# Side-chain swaps in a nanobody against a DUF1652 domain-containing protein

Target, a DUF1652 domain-containing protein: MDTLTKAEIETALSARLPKCAVKCALNPDGSLSVTVTAHGMDQFTIANINRAHYHGVSGINRLVREIREEMVIARQSFWLSSVG

Starting nanobody, numbered sequentially: QVQLVESGGGVVQPGRSLRLSCAASGFTSSNSINGWYRQAPGKQRELVASIDIDDGSINYADSVKGRFTISRDNSKNTMYLQMNSLKPEDTAVYYCAKITRFGDKLILYWGQGTQVTVSS

All structures and outcomes below are computed predictions, and none was checked in the lab.

## Step 1: Leu106→Ile and Ile107→Gln

In the nanobody's CDR3, Leu106 paired its backbone with target Ala47, and Ile107 rested against target Glu70. The swaps were predicted to diminish binding, so the starting design remained the template. No reliable pose emerged, but a polar glutamine may have been a poor substitute for isoleucine's hydrophobic surface.

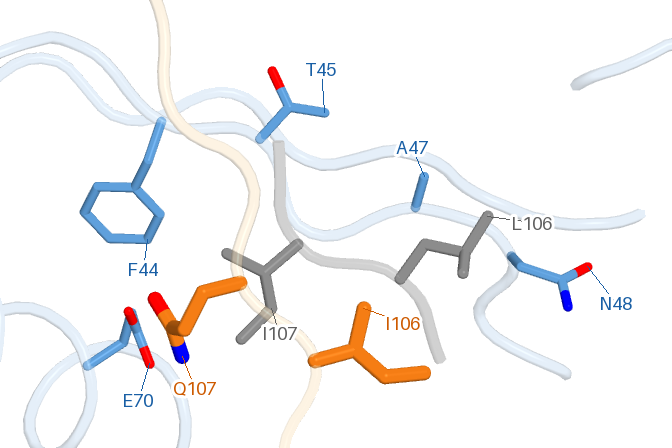
Ile107→Gln and Leu106→Ile on the earlier pose near target Phe44, Ala47 and Glu70, with old side chains gray, new ones orange and target residues blue. In every panel, a dashed line is a polar contact in that particular model; some don't hold up in repeat predictions, and the text doesn't count them.

## Step 2: Asp104→Ser and Leu108→Trp

Also in CDR3, Asp104 made a backbone hydrogen bond to target Asn48, while Leu108 touched target Thr45 and paired with its backbone. This combination was predicted to be damaging. The variant could not be placed with confidence, leaving the cause open.

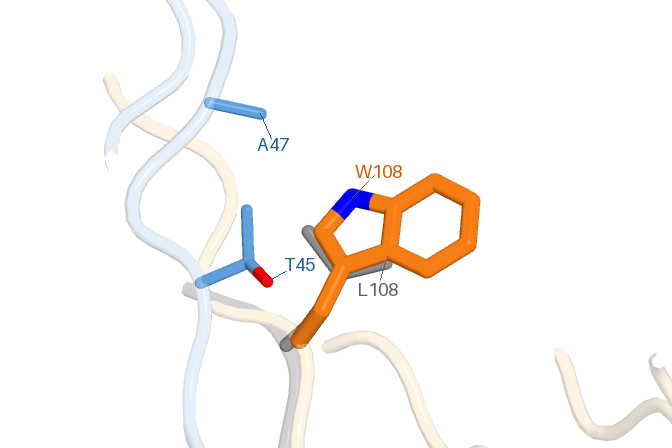
Leu108→Trp beside target Thr45 and Ala47.

## Step 3: Tyr109→Gly

CDR3's Tyr109 lay against target Phe44 and Glu70 and hydrogen-bonded to the latter. Glycine was predicted to diminish binding. It gave no dependable pose, probably because it removed both ring and hydroxyl while loosening the backbone.

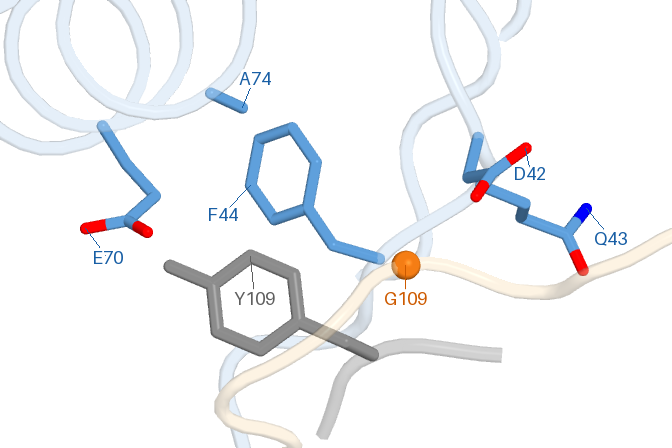
Tyr109→Gly on the earlier pose, near target Phe44, Glu70 and Ala74.

## Step 4: Ile107→Leu and Leu108→Asn

The template's Ile107 touched target Glu70, and Leu108 ran alongside target Thr45. Replacing both was predicted to be damaging. The pose was uncertain, though leucine and asparagine each favor an extended strand less than the residue they replaced, which might have disturbed backbone pairing.

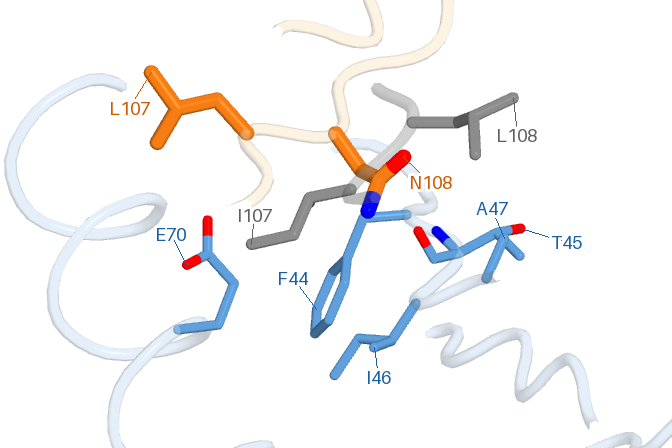
Ile107→Leu and Leu108→Asn on the earlier pose, near target Phe44, Thr45 and Glu70.

## Step 5: Lys105→Met and Leu108→Tyr

Lys105 in CDR3 touched the target's Ile46 and Ile49, hydrogen-bonded to its Tyr54 and formed a salt bridge with its Glu66, while sitting near its positively charged Arg62. Leu108 leaned on target Thr45. Together the swaps were predicted to boost binding, and both entered the template.

Met105 kept the hydrophobic contacts and shed the polar ones, including the likely repulsion. Tyr108 preserved the backbone pairing and reached target Ala47. Either charge relief or the new ring contact could explain the gain.

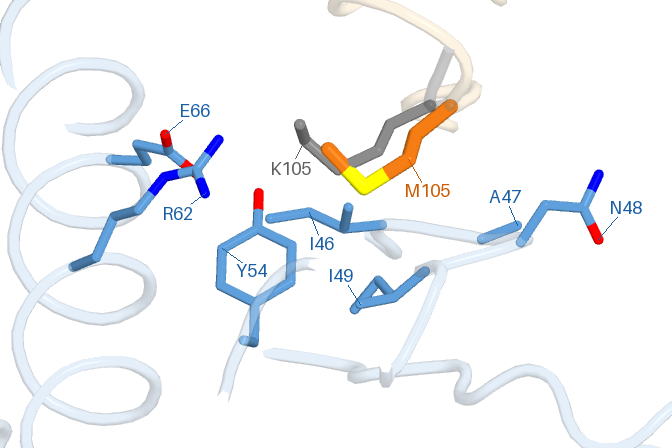
Lys105→Met among target Ile46, Ile49, Tyr54, Arg62 and Glu66.

## Step 6: Leu106→Ile and Tyr108→Gln

Leu106 and Tyr108 paired with the backbone of target Ala47 and Thr45, respectively, with the tyrosine also touching Ala47. These swaps were predicted to diminish binding sharply. No trustworthy pose resulted; losing the ring or adding a branch next to the paired backbone may have been responsible.

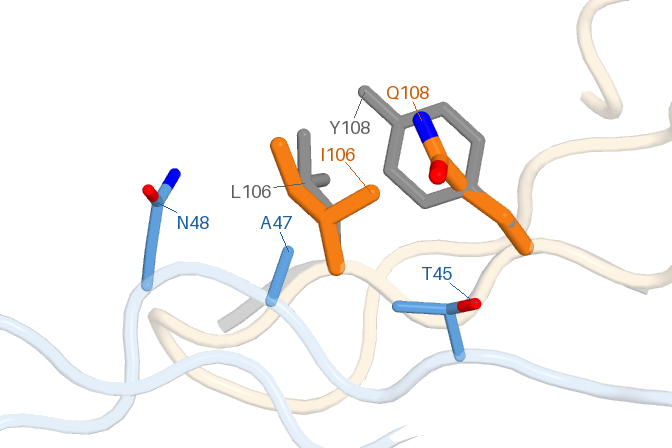
Tyr108→Gln and Leu106→Ile beside target Thr45, Ala47 and Asn48.

## Step 7: Phe102→Asp and Ile107→Thr

CDR3's Phe102 contacted target Glu66, and Ile107 met target Phe44 and Glu70. The pair was predicted to be severely damaging. Its contacts could not be assigned, but trading hydrophobic surface for a negative charge near two glutamates was plausibly costly.

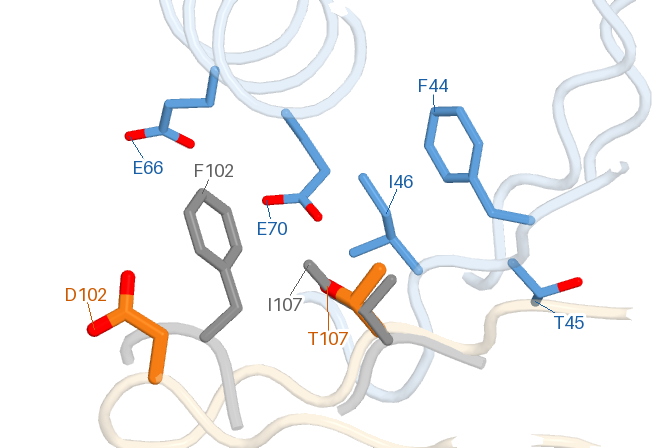
Ile107→Thr and Phe102→Asp on the earlier pose, near target Phe44, Glu66 and Glu70.

## Step 8: Gly26→Ile and Met105→Ser

Gly26 in CDR1 had no consistent target contact, whereas Met105 touched target Ile46 and Ile49. This variant was predicted to boost binding greatly and became the template.

The pose shifted. Ser105 hydrogen-bonded to the backbone of target Ala47, and Ile26 found no stable partner. Nanobody Phe102 gained contact with target Ile46 and Leu63. In the framework, Gln3 gained a backbone hydrogen bond to target Asp42, while Arg45 lost its bond to target Gln43. The smaller serine may have let Phe102 settle in, although this step did not separate the swaps.

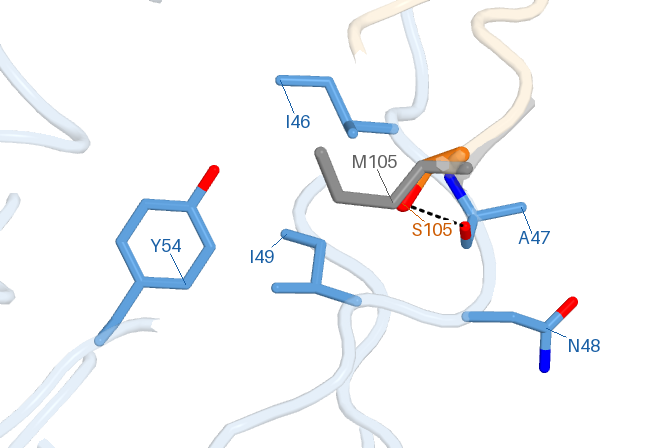
Met105→Ser near target Ile46, Ala47 and Ile49.

## Step 9: Asn34→Met

Asn34 in CDR1 made no lasting contact with the target. Methionine was predicted to be advantageous and was carried forward. It made no lasting contact either, and framework Trp110 stopped resting against target Thr45, so the contacts did not explain the improvement.

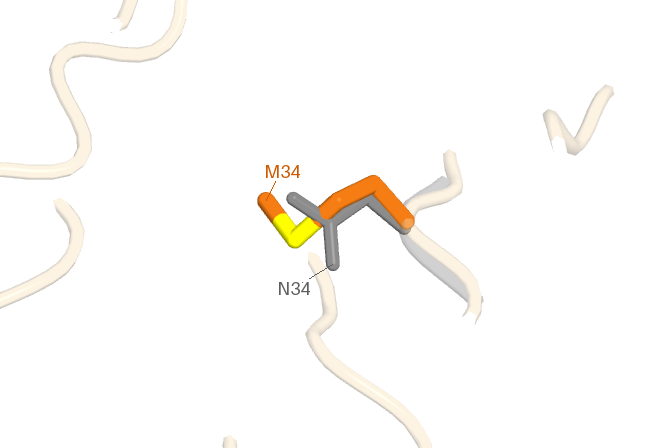
Asn34→Met, with no target residue close enough to draw.

## Step 10: Ile107→Trp

By now Ile107 was nestled against target Phe44, Ile46 and Glu70. Tryptophan was predicted to be highly damaging. No convincing pose was found, and the large indole probably did not fit the space that isoleucine occupied.

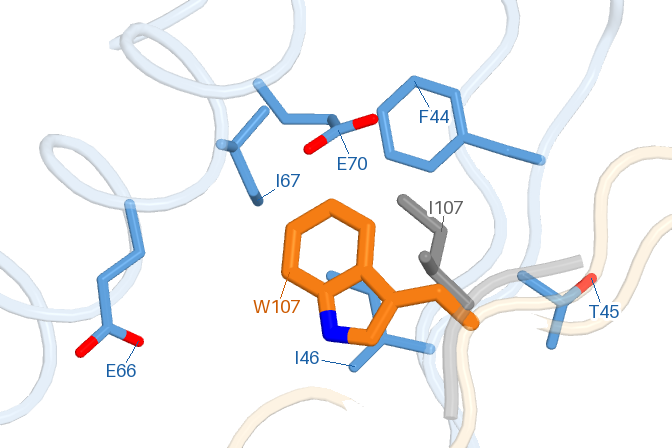
Ile107→Trp among target Phe44, Ile46, Ile67 and Glu70.

## Step 11: Tyr109→Trp

Tyr109 touched target Phe44 and Ala74 and hydrogen-bonded to target Glu70. The swap was predicted to be tolerated, with binding about level, and the template kept tyrosine.

Trp109 lost the hydrogen bond but retained the other contacts and extended to target Met41 and Asp42. Nanobody Ser105 also gained a bond to the backbone of target Asn48. Gains and losses apparently balanced.

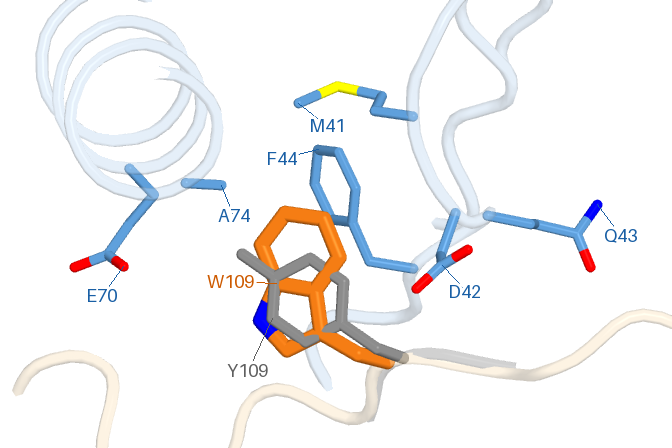
Tyr109→Trp near target Met41, Asp42, Phe44, Glu70 and Ala74.

## Step 12: Phe102→Tyr and Tyr108→Ala

Phe102 sat between the target's strand residue Ile46 and its helical Leu63, Glu66, Ile67 and Glu70. Tyr108 covered target Ala47. Swapping both was predicted to diminish binding steeply.

The nanobody adopted a different pose, with Tyr102 making no regular target contact. Ala108 touched target Phe44 and paired with the backbone of target Thr45 and Ala47. A hydroxyl may have been hard to bury at Phe102's site, but the missing ring at 108 could have contributed too.

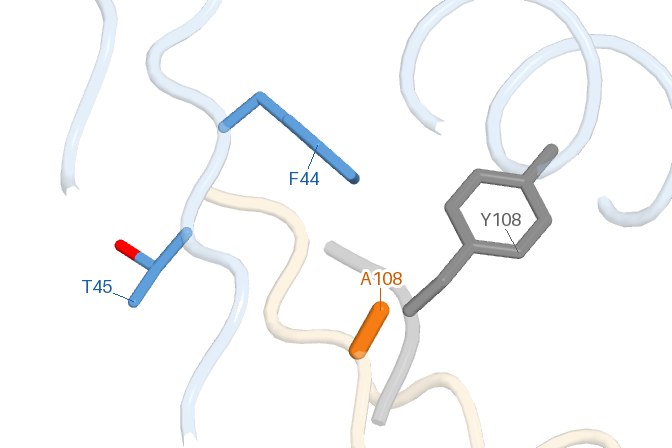
Tyr108→Ala near target Phe44 and Thr45, with the old binder laid onto the new pose.

## Step 13: Ile26→Gly and Tyr108→Ala

Ile26 only grazed target Ser77, Phe78 and Ser81, while Tyr108 paired with target Thr45 and touched target Ala47. The combination was predicted to be very damaging.

Ala108 held the backbone pairing but lost the Ala47 contact. Nanobody Phe102 slipped off target Ile67, and nanobody Tyr109 picked up target Asp42. Reduced packing and a more flexible CDR1 were both plausible causes.

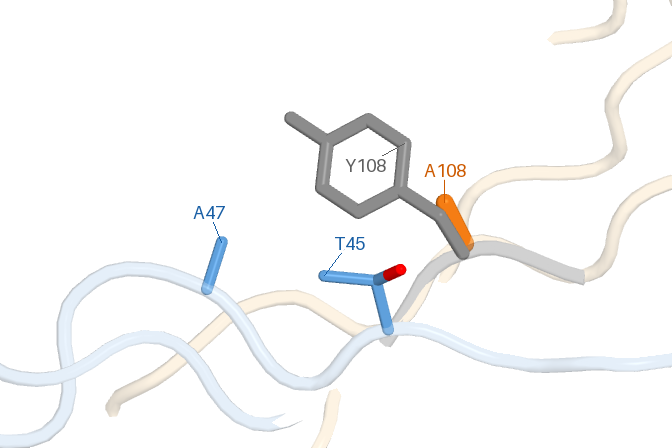
Tyr108→Ala beside target Thr45 and Ala47.

## Step 14: Ile26→Leu

Ile26, lightly brushing target Ser77, Phe78 and Ser81, was next swapped alone. Leucine was predicted to leave binding essentially unchanged, and isoleucine stayed. Leu26 settled against target Ser77, suggesting that this peripheral site accepted either aliphatic shape.

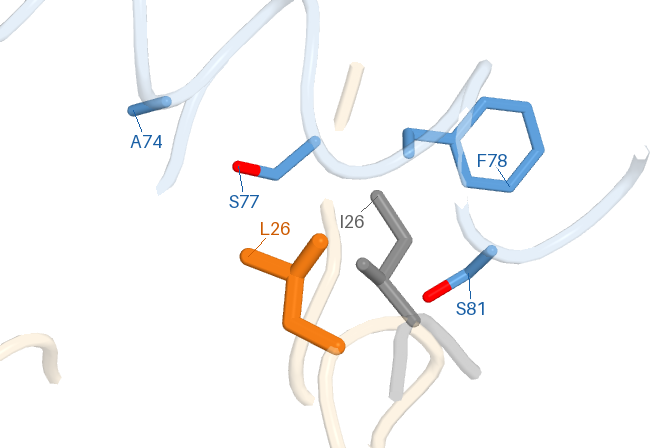
Ile26→Leu near target Ser77, Phe78 and Ser81.

## Step 15: Phe102→Asp and Ile107→Thr

The swaps from step 7 recurred on the newer template, where Phe102 and Ile107 both bridged target Ile46 and the helix carrying Glu70. Again they were predicted to diminish binding heavily. With no reliable pose, the likely explanation remained lost hydrophobic burial and charge repulsion.

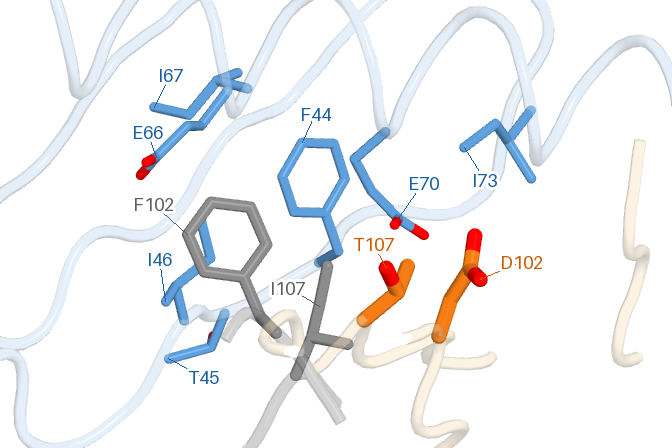
Phe102→Asp and Ile107→Thr on the earlier pose, near target Phe44, Ile46, Glu66 and Glu70.

## Step 16: Phe102→Arg and Tyr109→Ile

Phe102 occupied the patch around target Ile46, Leu63 and Ile67, and Tyr109 engaged target Phe44, Glu70 and Ala74. These replacements were predicted to be strongly damaging.

Arg102 made only a salt bridge to target Glu70, and Ile109 touched only target Asp42. Nanobody Ile107 lost target Phe44, though Tyr108 gained side contact with target Thr45. The charge pair seemingly could not repay the packing lost with both rings.

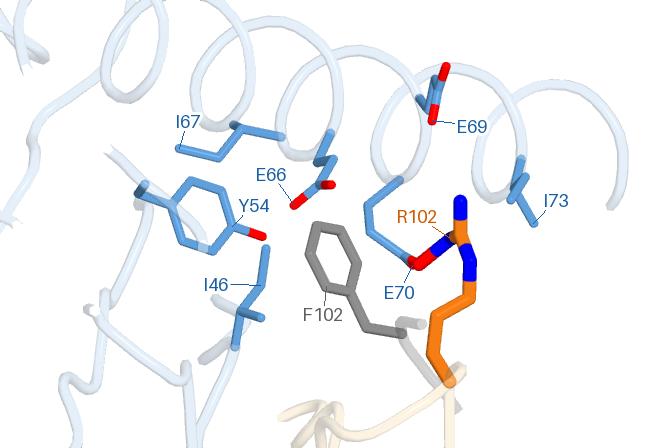
Phe102→Arg among target Ile46, Glu66, Ile67 and Glu70.

## Step 17: Tyr108→Ala

Tyr108, paired with target Thr45 and lying over target Ala47, was changed by itself. Alanine was predicted to diminish binding. The backbone bond survived and nanobody Tyr109 gained target Asp42, but the Ala47 contact vanished, implying that the ring mattered. The drop was smaller than in step 13, which suggested that Ile26 also contributed despite its faint contacts.

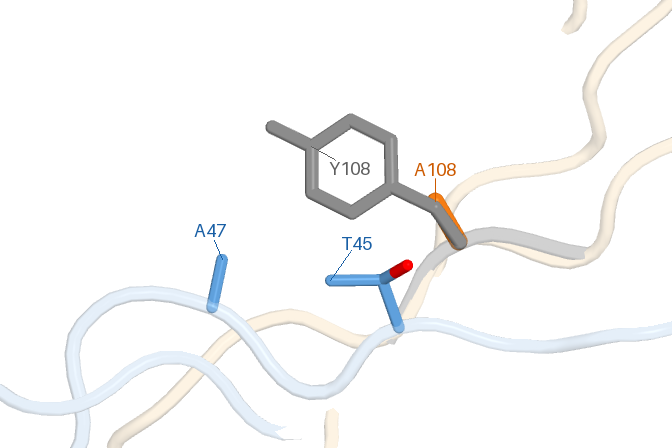
Tyr108→Ala next to target Thr45 and Ala47.

## The design with Gly26→Ile, Asn34→Met, Lys105→Ser and Leu108→Tyr

The template from step 9 was the best overall, and was predicted to bind far better than the start.

Its sequence: QVQLVESGGGVVQPGRSLRLSCAASIFTSSNSIMGWYRQAPGKQRELVASIDIDDGSINYADSVKGRFTISRDNSKNTMYLQMNSLKPEDTAVYYCAKITRFGDSLIYYWGQGTQVTVSS

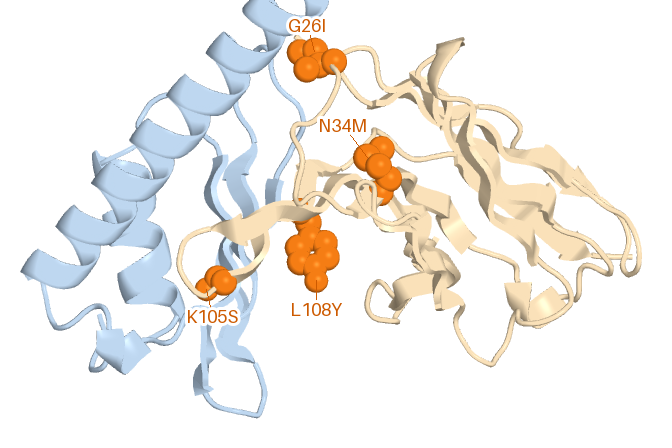
The whole final complex, with the target pale blue, the binder pale orange and side chains that differ from the start as orange spheres.

## What this target wants from a binder

The predictions favored an extended binder segment in which Leu106, Tyr108 and Trp110 paired backbones with target Ala47, Thr45 and Gln43. The nanobody's N-terminal Gln1, Gln3 and Leu4 added contacts around target Gly40, Asp42 and Phe78.

Among binder side chains, they favored phenylalanine at 102 and isoleucine at 107 between the target's strand and helix, tyrosine at 108 over target Ala47, and tyrosine or tryptophan at 109 against target Phe44 and Ala74. The best variants also had a small, neutral serine at 105, isoleucine or leucine at 26, and methionine at 34.

They disfavored tryptophan at 107 and removal of the rings at 108 or 109. Variants with more polar or charged residues at 102 or 107, or isoleucine at 106, also fared poorly, although those swaps were only seen in pairs.